# Substitutions in a minibinder against a dienelactone hydrolase domain-containing protein

The target was a dienelactone hydrolase domain-containing protein from Gammaproteobacteria.

Target sequence: MEPCSGQVFSAASAEGNCAFEQGETGHMLLVIVTDIFGAQSELLLQFEQLHSDYVCIQPYDHQPPVFSDDHHAYQYFLQHGGLDAYTYKLNRCLTEYAVQQQPVFLLGFSAGAAACWMNLASKQLTIKACVGFYGSQIRQMTHLTPFYPTELIFAEETHFSVPELMSALADKANLKQSLVPYPHGFINVLSQGYSAEAAGVYWEKIKAGYFIQ

Starting binder sequence: ERRSIEVEFMKLFLQLLKLRLKAFLKSGKDLKKVYKKFKKAMSELFDFRSSLARDGDPEFDEFDEAFDKFRKAFSELEAKLAEDDDDDDDDFF

Predicted complex (target, then binder):
Amino acid sequence: MEPCSGQVFSAASAEGNCAFEQGETGHMLLVIVTDIFGAQSELLLQFEQLHSDYVCIQPYDHQPPVFSDDHHAYQYFLQHGGLDAYTYKLNRCLTEYAVQQQPVFLLGFSAGAAACWMNLASKQLTIKACVGFYGSQIRQMTHLTPFYPTELIFAEETHFSVPELMSALADKANLKQSLVPYPHGFINVLSQGYSAEAAGVYWEKIKAGYFIQ
Amino acid sequence: ERRSIEVEFMKLFLQLLKLRLKAFLKSGKDLKKVYKKFKKAMSELFDFRSSLARDGDPEFDEFDEAFDKFRKAFSELEAKLAEDDDDDDDDFF
Repeated sequence: MEPCSGQVFSAASAEGNCAFEQGETGHMLLVIVTDIFGAQSELLLQFEQLHSDYVCIQPYDHQPPVFSDDHHAYQYFLQHGGLDAYTYKLNRCLTEYAVQQQPVFLLGFSAGAAACWMNLASKQLTIKACVGFYGSQIRQMTHLTPFYPTELIFAEETHFSVPELMSALADKANLKQSLVPYPHGFINVLSQGYSAEAAGVYWEKIKAGYFIQ
Repeated sequence: ERRSIEVEFMKLFLQLLKLRLKAFLKSGKDLKKVYKKFKKAMSELFDFRSSLARDGDPEFDEFDEAFDKFRKAFSELEAKLAEDDDDDDDDFF
């Protein structure tokens, strides 16, 4: 069984400079950890905006079906091992980069952000920084503290208090957090909460290296 | 190096499982529905513990200490289930 099943993607139309390829930071590998929709074609097109090579990690070992809605995607995610399996899959991939002494930048969305959060508490990895978007299941892991620079950007949620979660995470080392007035999934074009304007702002920030600094 | 990183992850997962179990024990939720899941996790983590012992891994004692904490919490789950199943239990000595 392969230790890491992330797919490597080359920037097909990369013409601009990307923060992940700057010489002073060395060649930092961008590792994108998807939400429950997985590596759908429409989502991969959004990643093209970064003009950088990346590895895409998703919960699924094969192409997932086209999901009819967020609920369908979530049920499929649970059927395929849920967050615990996803977190372990990510750990095995990051272990291989650590063995290779390859620095990585983690970009996680929803369940992917929660998987990143668990792995940020592992001090033997080569994570240089992480940004996680709307990782709502982090509320079940507030005992953890990241060993690496981490920014969590929370969205509006209807099933729990985001301010209470942020309070539980207050004062943790290596952590910067914020709450934005957008629904869960606002970055993913396939999500019911998608906002093209908000997604554009955050893709530009990622491309510019805002979260690395 | 791979093994040491895996042991670290499994310790984090043990911590998380113990916290989940403690929360369920306090919640008043139907514990029978989650029992199989925790029992399966216990078995898998025990197998991992056994592999560390078999291989003479220097991190065994530290992992075993974390495992024992989860095992104690799991014993509390089993005790509560025995109380709830008194009507359906066949007594054994």

All structures, and all gains, losses and neutral effects on binding, were computed rather than measured.

(1) If F13W and L16T were made in the starting binder, binding would probably be compromised. Both lay in the binder's first helix. W13 kept the packing of F13 against target D84 and M118, and its indole added a hydrogen bond to D84. T16, like leucine, touched target M118 and M141, and also hydrogen-bonded to H143. Elsewhere, binder R20 gained target Q140, while binder R2 and E6 lost contacts with target T95 and Y88, respectively. These mixed changes did not clearly explain the decline. The starting binder remained the reference.

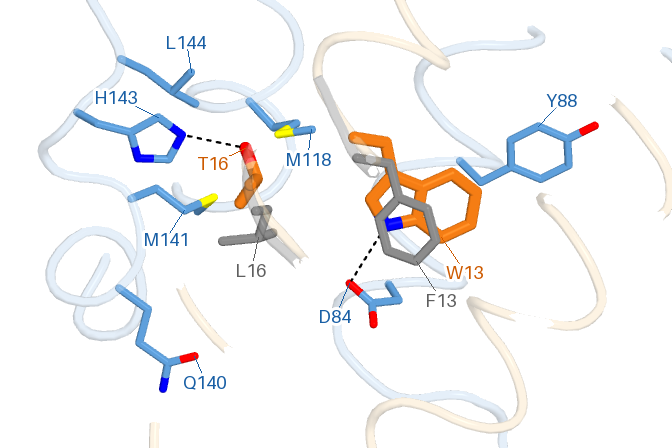
F13W and L16T near target D84, M118, M141 and H143, with old side chains in gray, new ones in orange and target residues in blue. Dashes in these pictures mark polar contacts in a single prediction; some don't hold up in repeat predictions, and the text doesn't count them.

(2) For M10Q, Q15H and R20H, all in the first helix, predicted binding went down sharply. In the reference, M10 rested on target Y88, Q15 grazed H143, and R20 formed a salt bridge with D84. The variant could not be placed reliably on the target. Histidine, shorter than arginine and mostly uncharged, may have been unable to sustain the salt bridge, but no substitution was tested alone. The reference was kept.

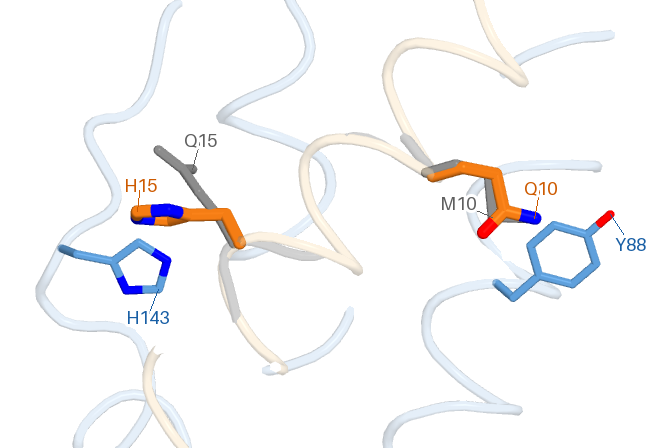
M10Q and Q15H, overlaid on the reference pose, with target Y88 and H143.

(3) Should I5A, F9Y and L12F be adopted, the target would be expected to be held far more weakly. Along the first helix, I5 had packed against target T95 and Q124, F9 against T87, Y88, N91 and M118, and L12 against A121 and S122. No dependable binding mode emerged for the variant. Shrinking one side chain while enlarging two neighbors plausibly spoiled the fit of this helix face. None was carried forward.

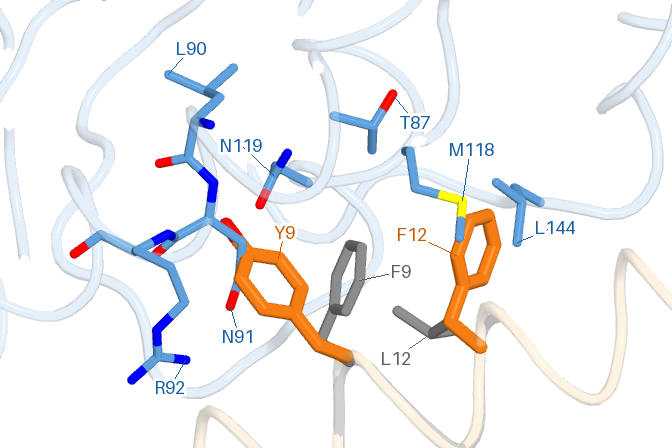
F9Y and L12F, overlaid on the reference pose, with target T87, N91, M118 and L144.

(4) If F13Y and K18F were made, binding would probably be improved. Y13 preserved the aromatic packing on target D84 and M118 and added a hydrogen bond to D84, whose carboxylate suits a hydroxyl donor. Position 18, also in the first helix, had no lasting target contact before or after, and binder M10 lost its packing on target Y88. The new bond was a plausible, though unisolated, source of the gain. This design became the reference.

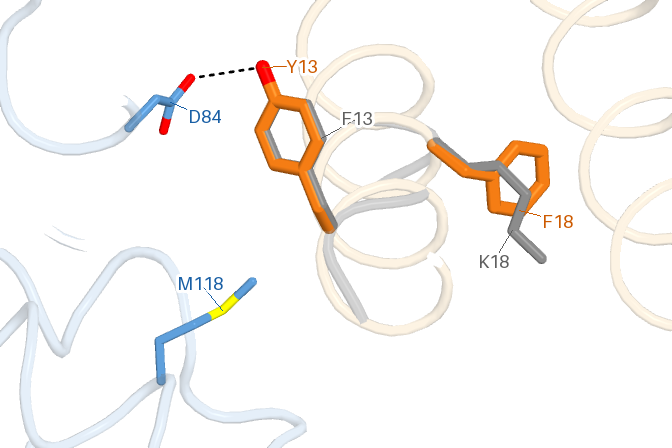
F13Y and K18F with target D84 and M118.

(5) For F9S and L16Y, predicted binding fell steeply. The reference placed F9 among target T87, Y88, N91 and M118, and L16 against M118, M141 and H143. The variant's position on the target was uncertain. Serine may have left the space around position 9 unfilled, and tyrosine may have crowded position 16. The reference was unchanged.

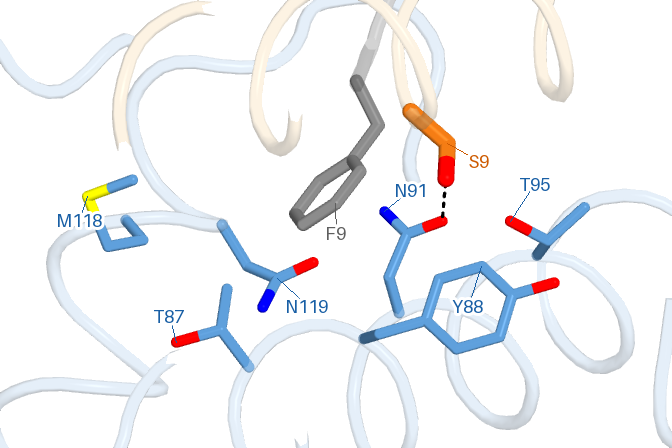
F9S with target T87, Y88, N91 and M118.

(6) Should Y13W, K80R and F92G be adopted, the target would probably be held about as tightly. W13 reproduced the tyrosine's hydrogen bond to target D84 and its packing on D84 and M118, suggesting that either aromatic donor could serve. Position 80, in the third helix, and position 92, in the C-terminal tail, made no persistent target contact in either design. The substitutions were not retained.

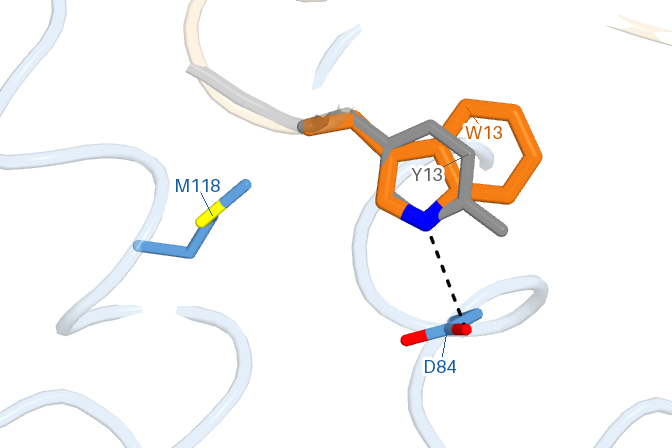
Y13W with target D84 and M118.

(7) If K40F, D91L and F93W were made, binding would probably be essentially untouched. Position 40 lay in the second helix and the other two in the tail. Neither the old nor the new side chains engaged the target steadily, so the added hydrophobic surface apparently found no partner. The reference stood.

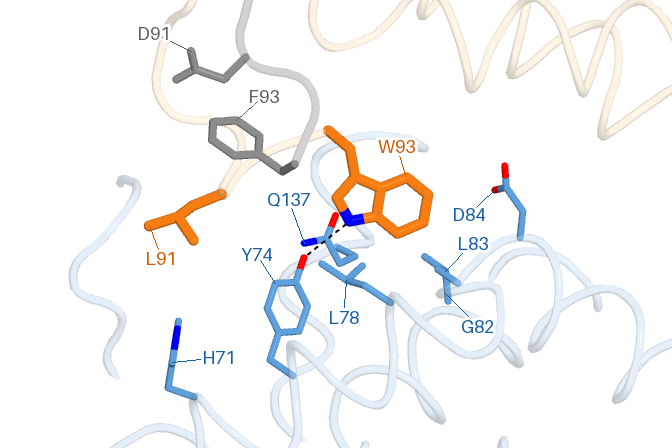
D91L and F93W, with the earlier binder overlaid on the new pose, near target H71, Y74, L78 and Q137.

(8) For E1P and E8M, predicted binding dropped greatly. E1, at the N-terminus, had only brushed target V99. E8, in the first helix, had hydrogen-bonded to target S122, Q124 and the K123 backbone. Methionine could not replicate those polar interactions, but without a trustworthy model of the complex, the cause could not be assigned to their loss, to the methionine itself or to the proline. Both were discarded.

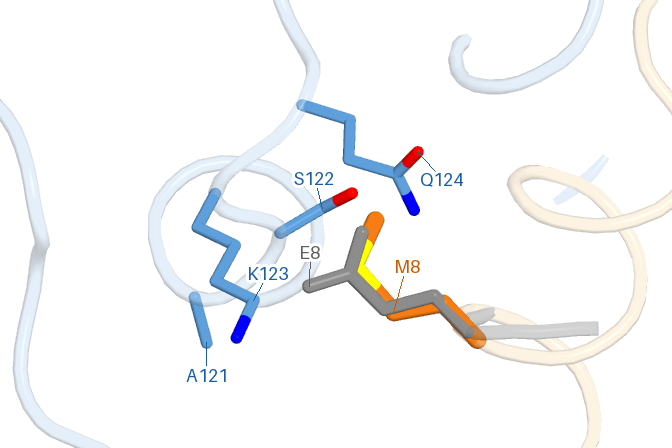
E8M, overlaid on the reference pose, with target A121, S122, K123 and Q124.

(9) Should L12K, Y13W and L19I be adopted, the target would be expected to be held more weakly. K12 exchanged leucine's packing on target A121 and S122 for a hydrogen bond to the A121 backbone. W13 bonded to the target D84 backbone and packed on D84 and Y88, leaving M118. I19 lost the contact that L19 had made with target H143. The binder also shifted, with mixed contact changes near its N-terminus. Reduced packing along the first helix may have outweighed the new contacts, and the reference was kept.

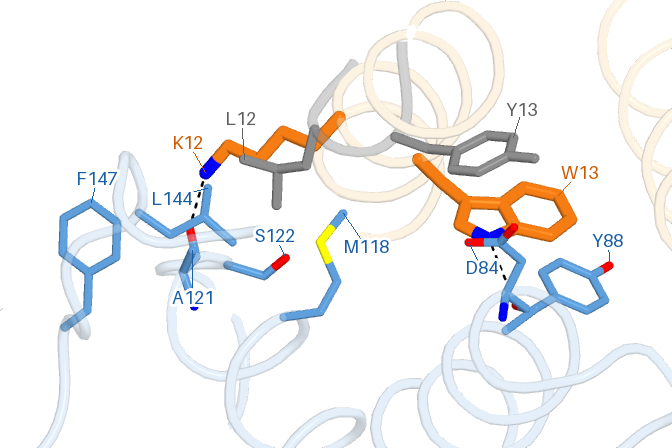
L12K and Y13W with target D84, Y88, M118, A121 and S122.

(10) If L16T and F93W were made, binding would probably be enhanced. T16 gave up target M141 but stayed against M118 and H143, and its hydroxyl allowed a hydrogen bond to H143. Position 93 still had no stable target contact. Binder R20 moved from target D84 to Q140, while binder K37 formed a salt bridge with D84. These changes may have helped together, although L16T had also accompanied the predicted decline in design 1, so any benefit seemed to depend on context. This design became the reference.

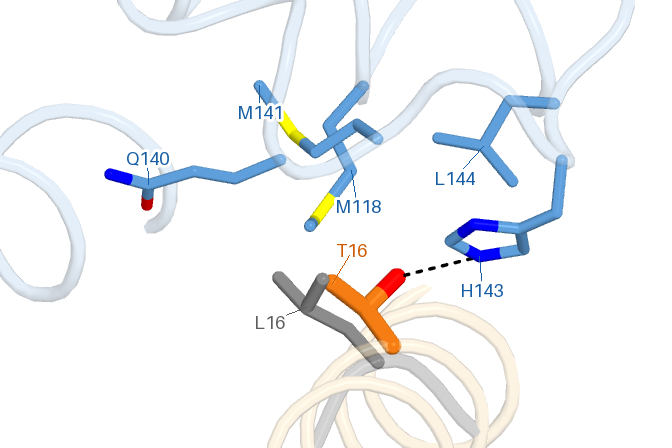
L16T with target M118, Q140, M141 and H143.

(11) For Y13W, K37S and K40F, predicted binding went up. W13 kept the hydrogen bond and packing at target D84 and added packing on Y88 and M118. In the second helix, S37 replaced the lysine's salt bridge with hydrogen bonds to target D84 and the backbone of G81, L83 and D84. F40, previously an unengaged lysine, lay against target D84, A85 and Y88. The binder shifted, loosening some N-terminal contacts while binder E8 gained others with target K123 and Q124. Because Y13W and K40F had each appeared in neutral designs, the small serine may have let the second helix approach closely enough for F40 to pack. All three entered the reference.

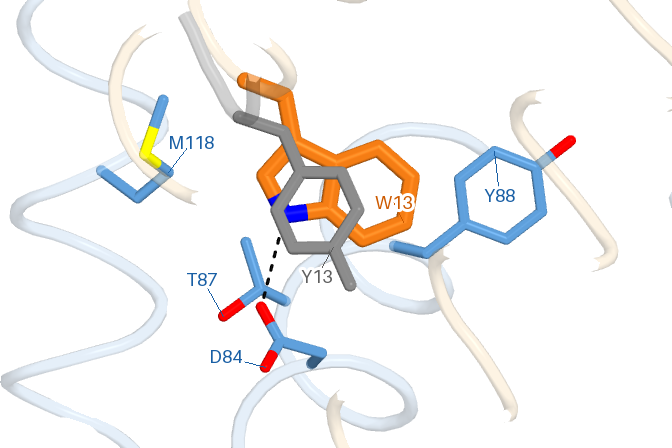
Y13W with target D84, T87, Y88 and M118.

(12) Should L12N, T16V and W93F be adopted, the modelled hold on the target would be about equally tight. N12 traded packing on target M118, A121 and L144 for a hydrogen bond to the A121 backbone. V16 lost the bond to target H143 but extended its packing to L144. In the reference, W93 now lay against target I36, D70, Y74 and H184 and hydrogen-bonded to H184; F93 retained only the H184 packing and a backbone bond to target R139. The lost contacts were evidently dispensable or compensated. The reference was unchanged.

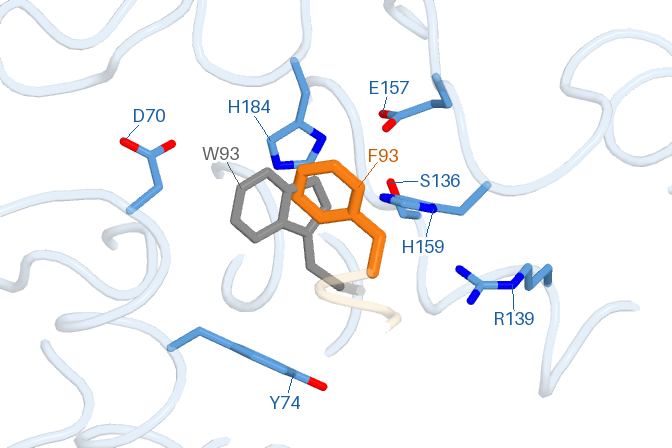
W93F with target D70, Y74, R139 and H184.

(13) If S37Y and D91T were made, binding would probably be severely compromised. Y37 lost the serine's hydrogen bonds around target D84 and instead lay against L78, G81 and G82. T91 lost the aspartate's hydrogen bond and packing with target H71. Binder F24, K33 and K36 also disengaged from target Q140, L78 and Q79, respectively. The bulky ring may have prevented the second helix from seating, although it was not tested separately. Neither substitution was kept.

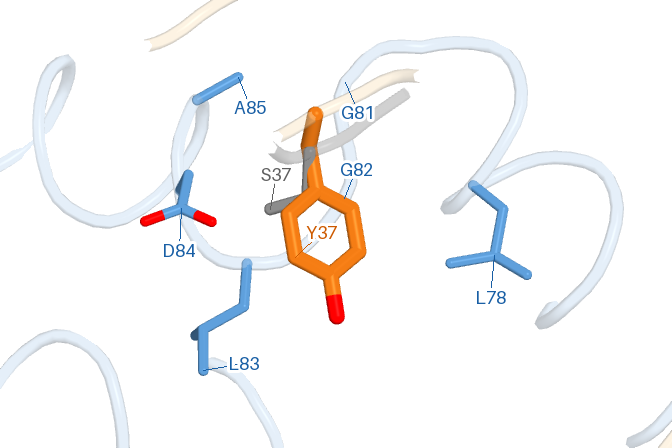
S37Y with target L78, G81, G82, L83 and D84.

(14) For L12E, K33I and D91N, predicted binding stayed roughly level. E12 still packed on target M118 and L144, though not on A121. In the second helix, I33 touched target L78 as lysine had. N91 lost target H71 and only skimmed H159. Losing H71 without a net penalty suggested that position 37 had mattered more in design 13. The reference was retained.

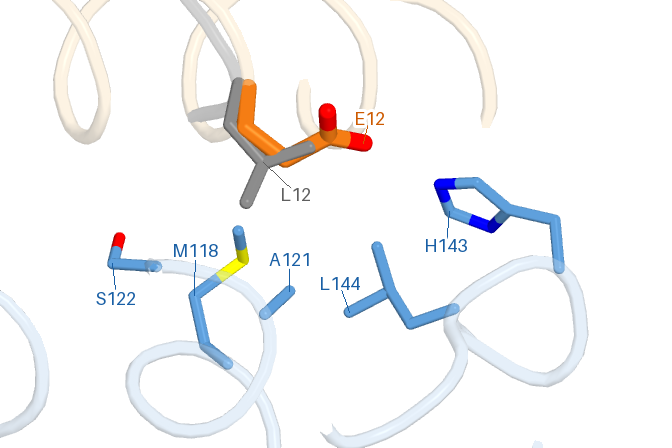
L12E with target M118, A121, S122 and L144.

(15) Should E8G and F92Q be adopted, the target would be expected to be held about as firmly. G8 lost all the glutamate's contacts with target S122, K123 and Q124, and the backbone of binder S4 lost its bond to Q124. Q92 gave up a backbone bond to target Y74 and packing on H159, making only glancing contact with H71 and Y74. The E8 network thus appeared nonessential here, which argued against its loss as the sole explanation for design 8. The reference was kept.

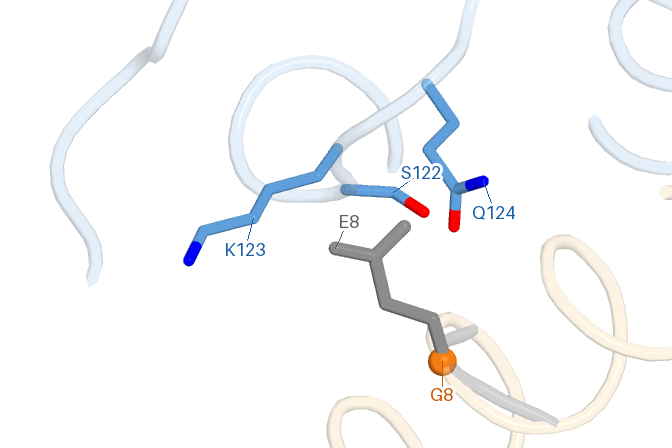
E8G with target S122, K123 and Q124.

Design 11 was the best overall, carrying F13W, L16T, K18F, K37S, K40F and F93W relative to the start. It was predicted to bind far better than the starting binder, with a confidently modelled interface.

Final binder sequence: ERRSIEVEFMKLWLQTLFLRLKAFLKSGKDLKKVYKSFKFAMSELFDFRSSLARDGDPEFDEFDEAFDKFRKAFSELEAKLAEDDDDDDDDFW

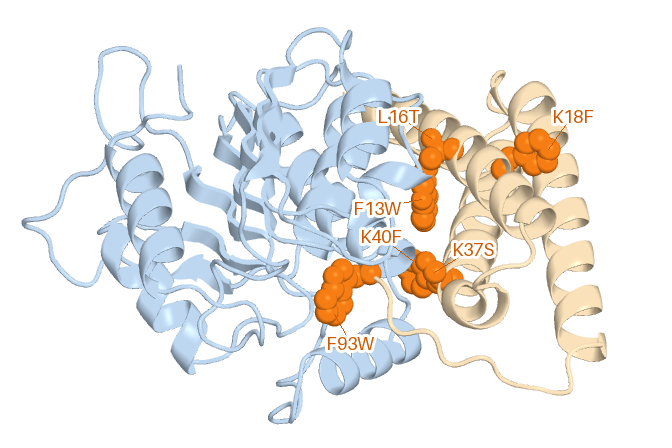
The final complex, with the target in pale blue, the binder in pale orange and side chains differing from the start as orange spheres.

The predictions favored a binder whose first two helices converged on target D84 and Y88. This arrangement used an aromatic hydrogen-bond donor at binder position 13, a small polar serine at 37 and phenylalanine at 40. Along the first helix, they favored threonine or valine at 16, against target M118, M141 and H143. They also supported keeping I5 against target T95 and Q124, F9 against N91 and M118, L19 against H143, and R20 between D84 and Q140, although these were only changed in combinations. Position 12 tolerated asparagine or glutamate, position 8 tolerated glycine, and the tail accepted several changes despite its modelled contacts. The predictions argued against tyrosine at 16 or 37, replacement of F9, and the pairings of E1P with E8M and L12K with L19I, with the caveat that no substitution was assessed alone.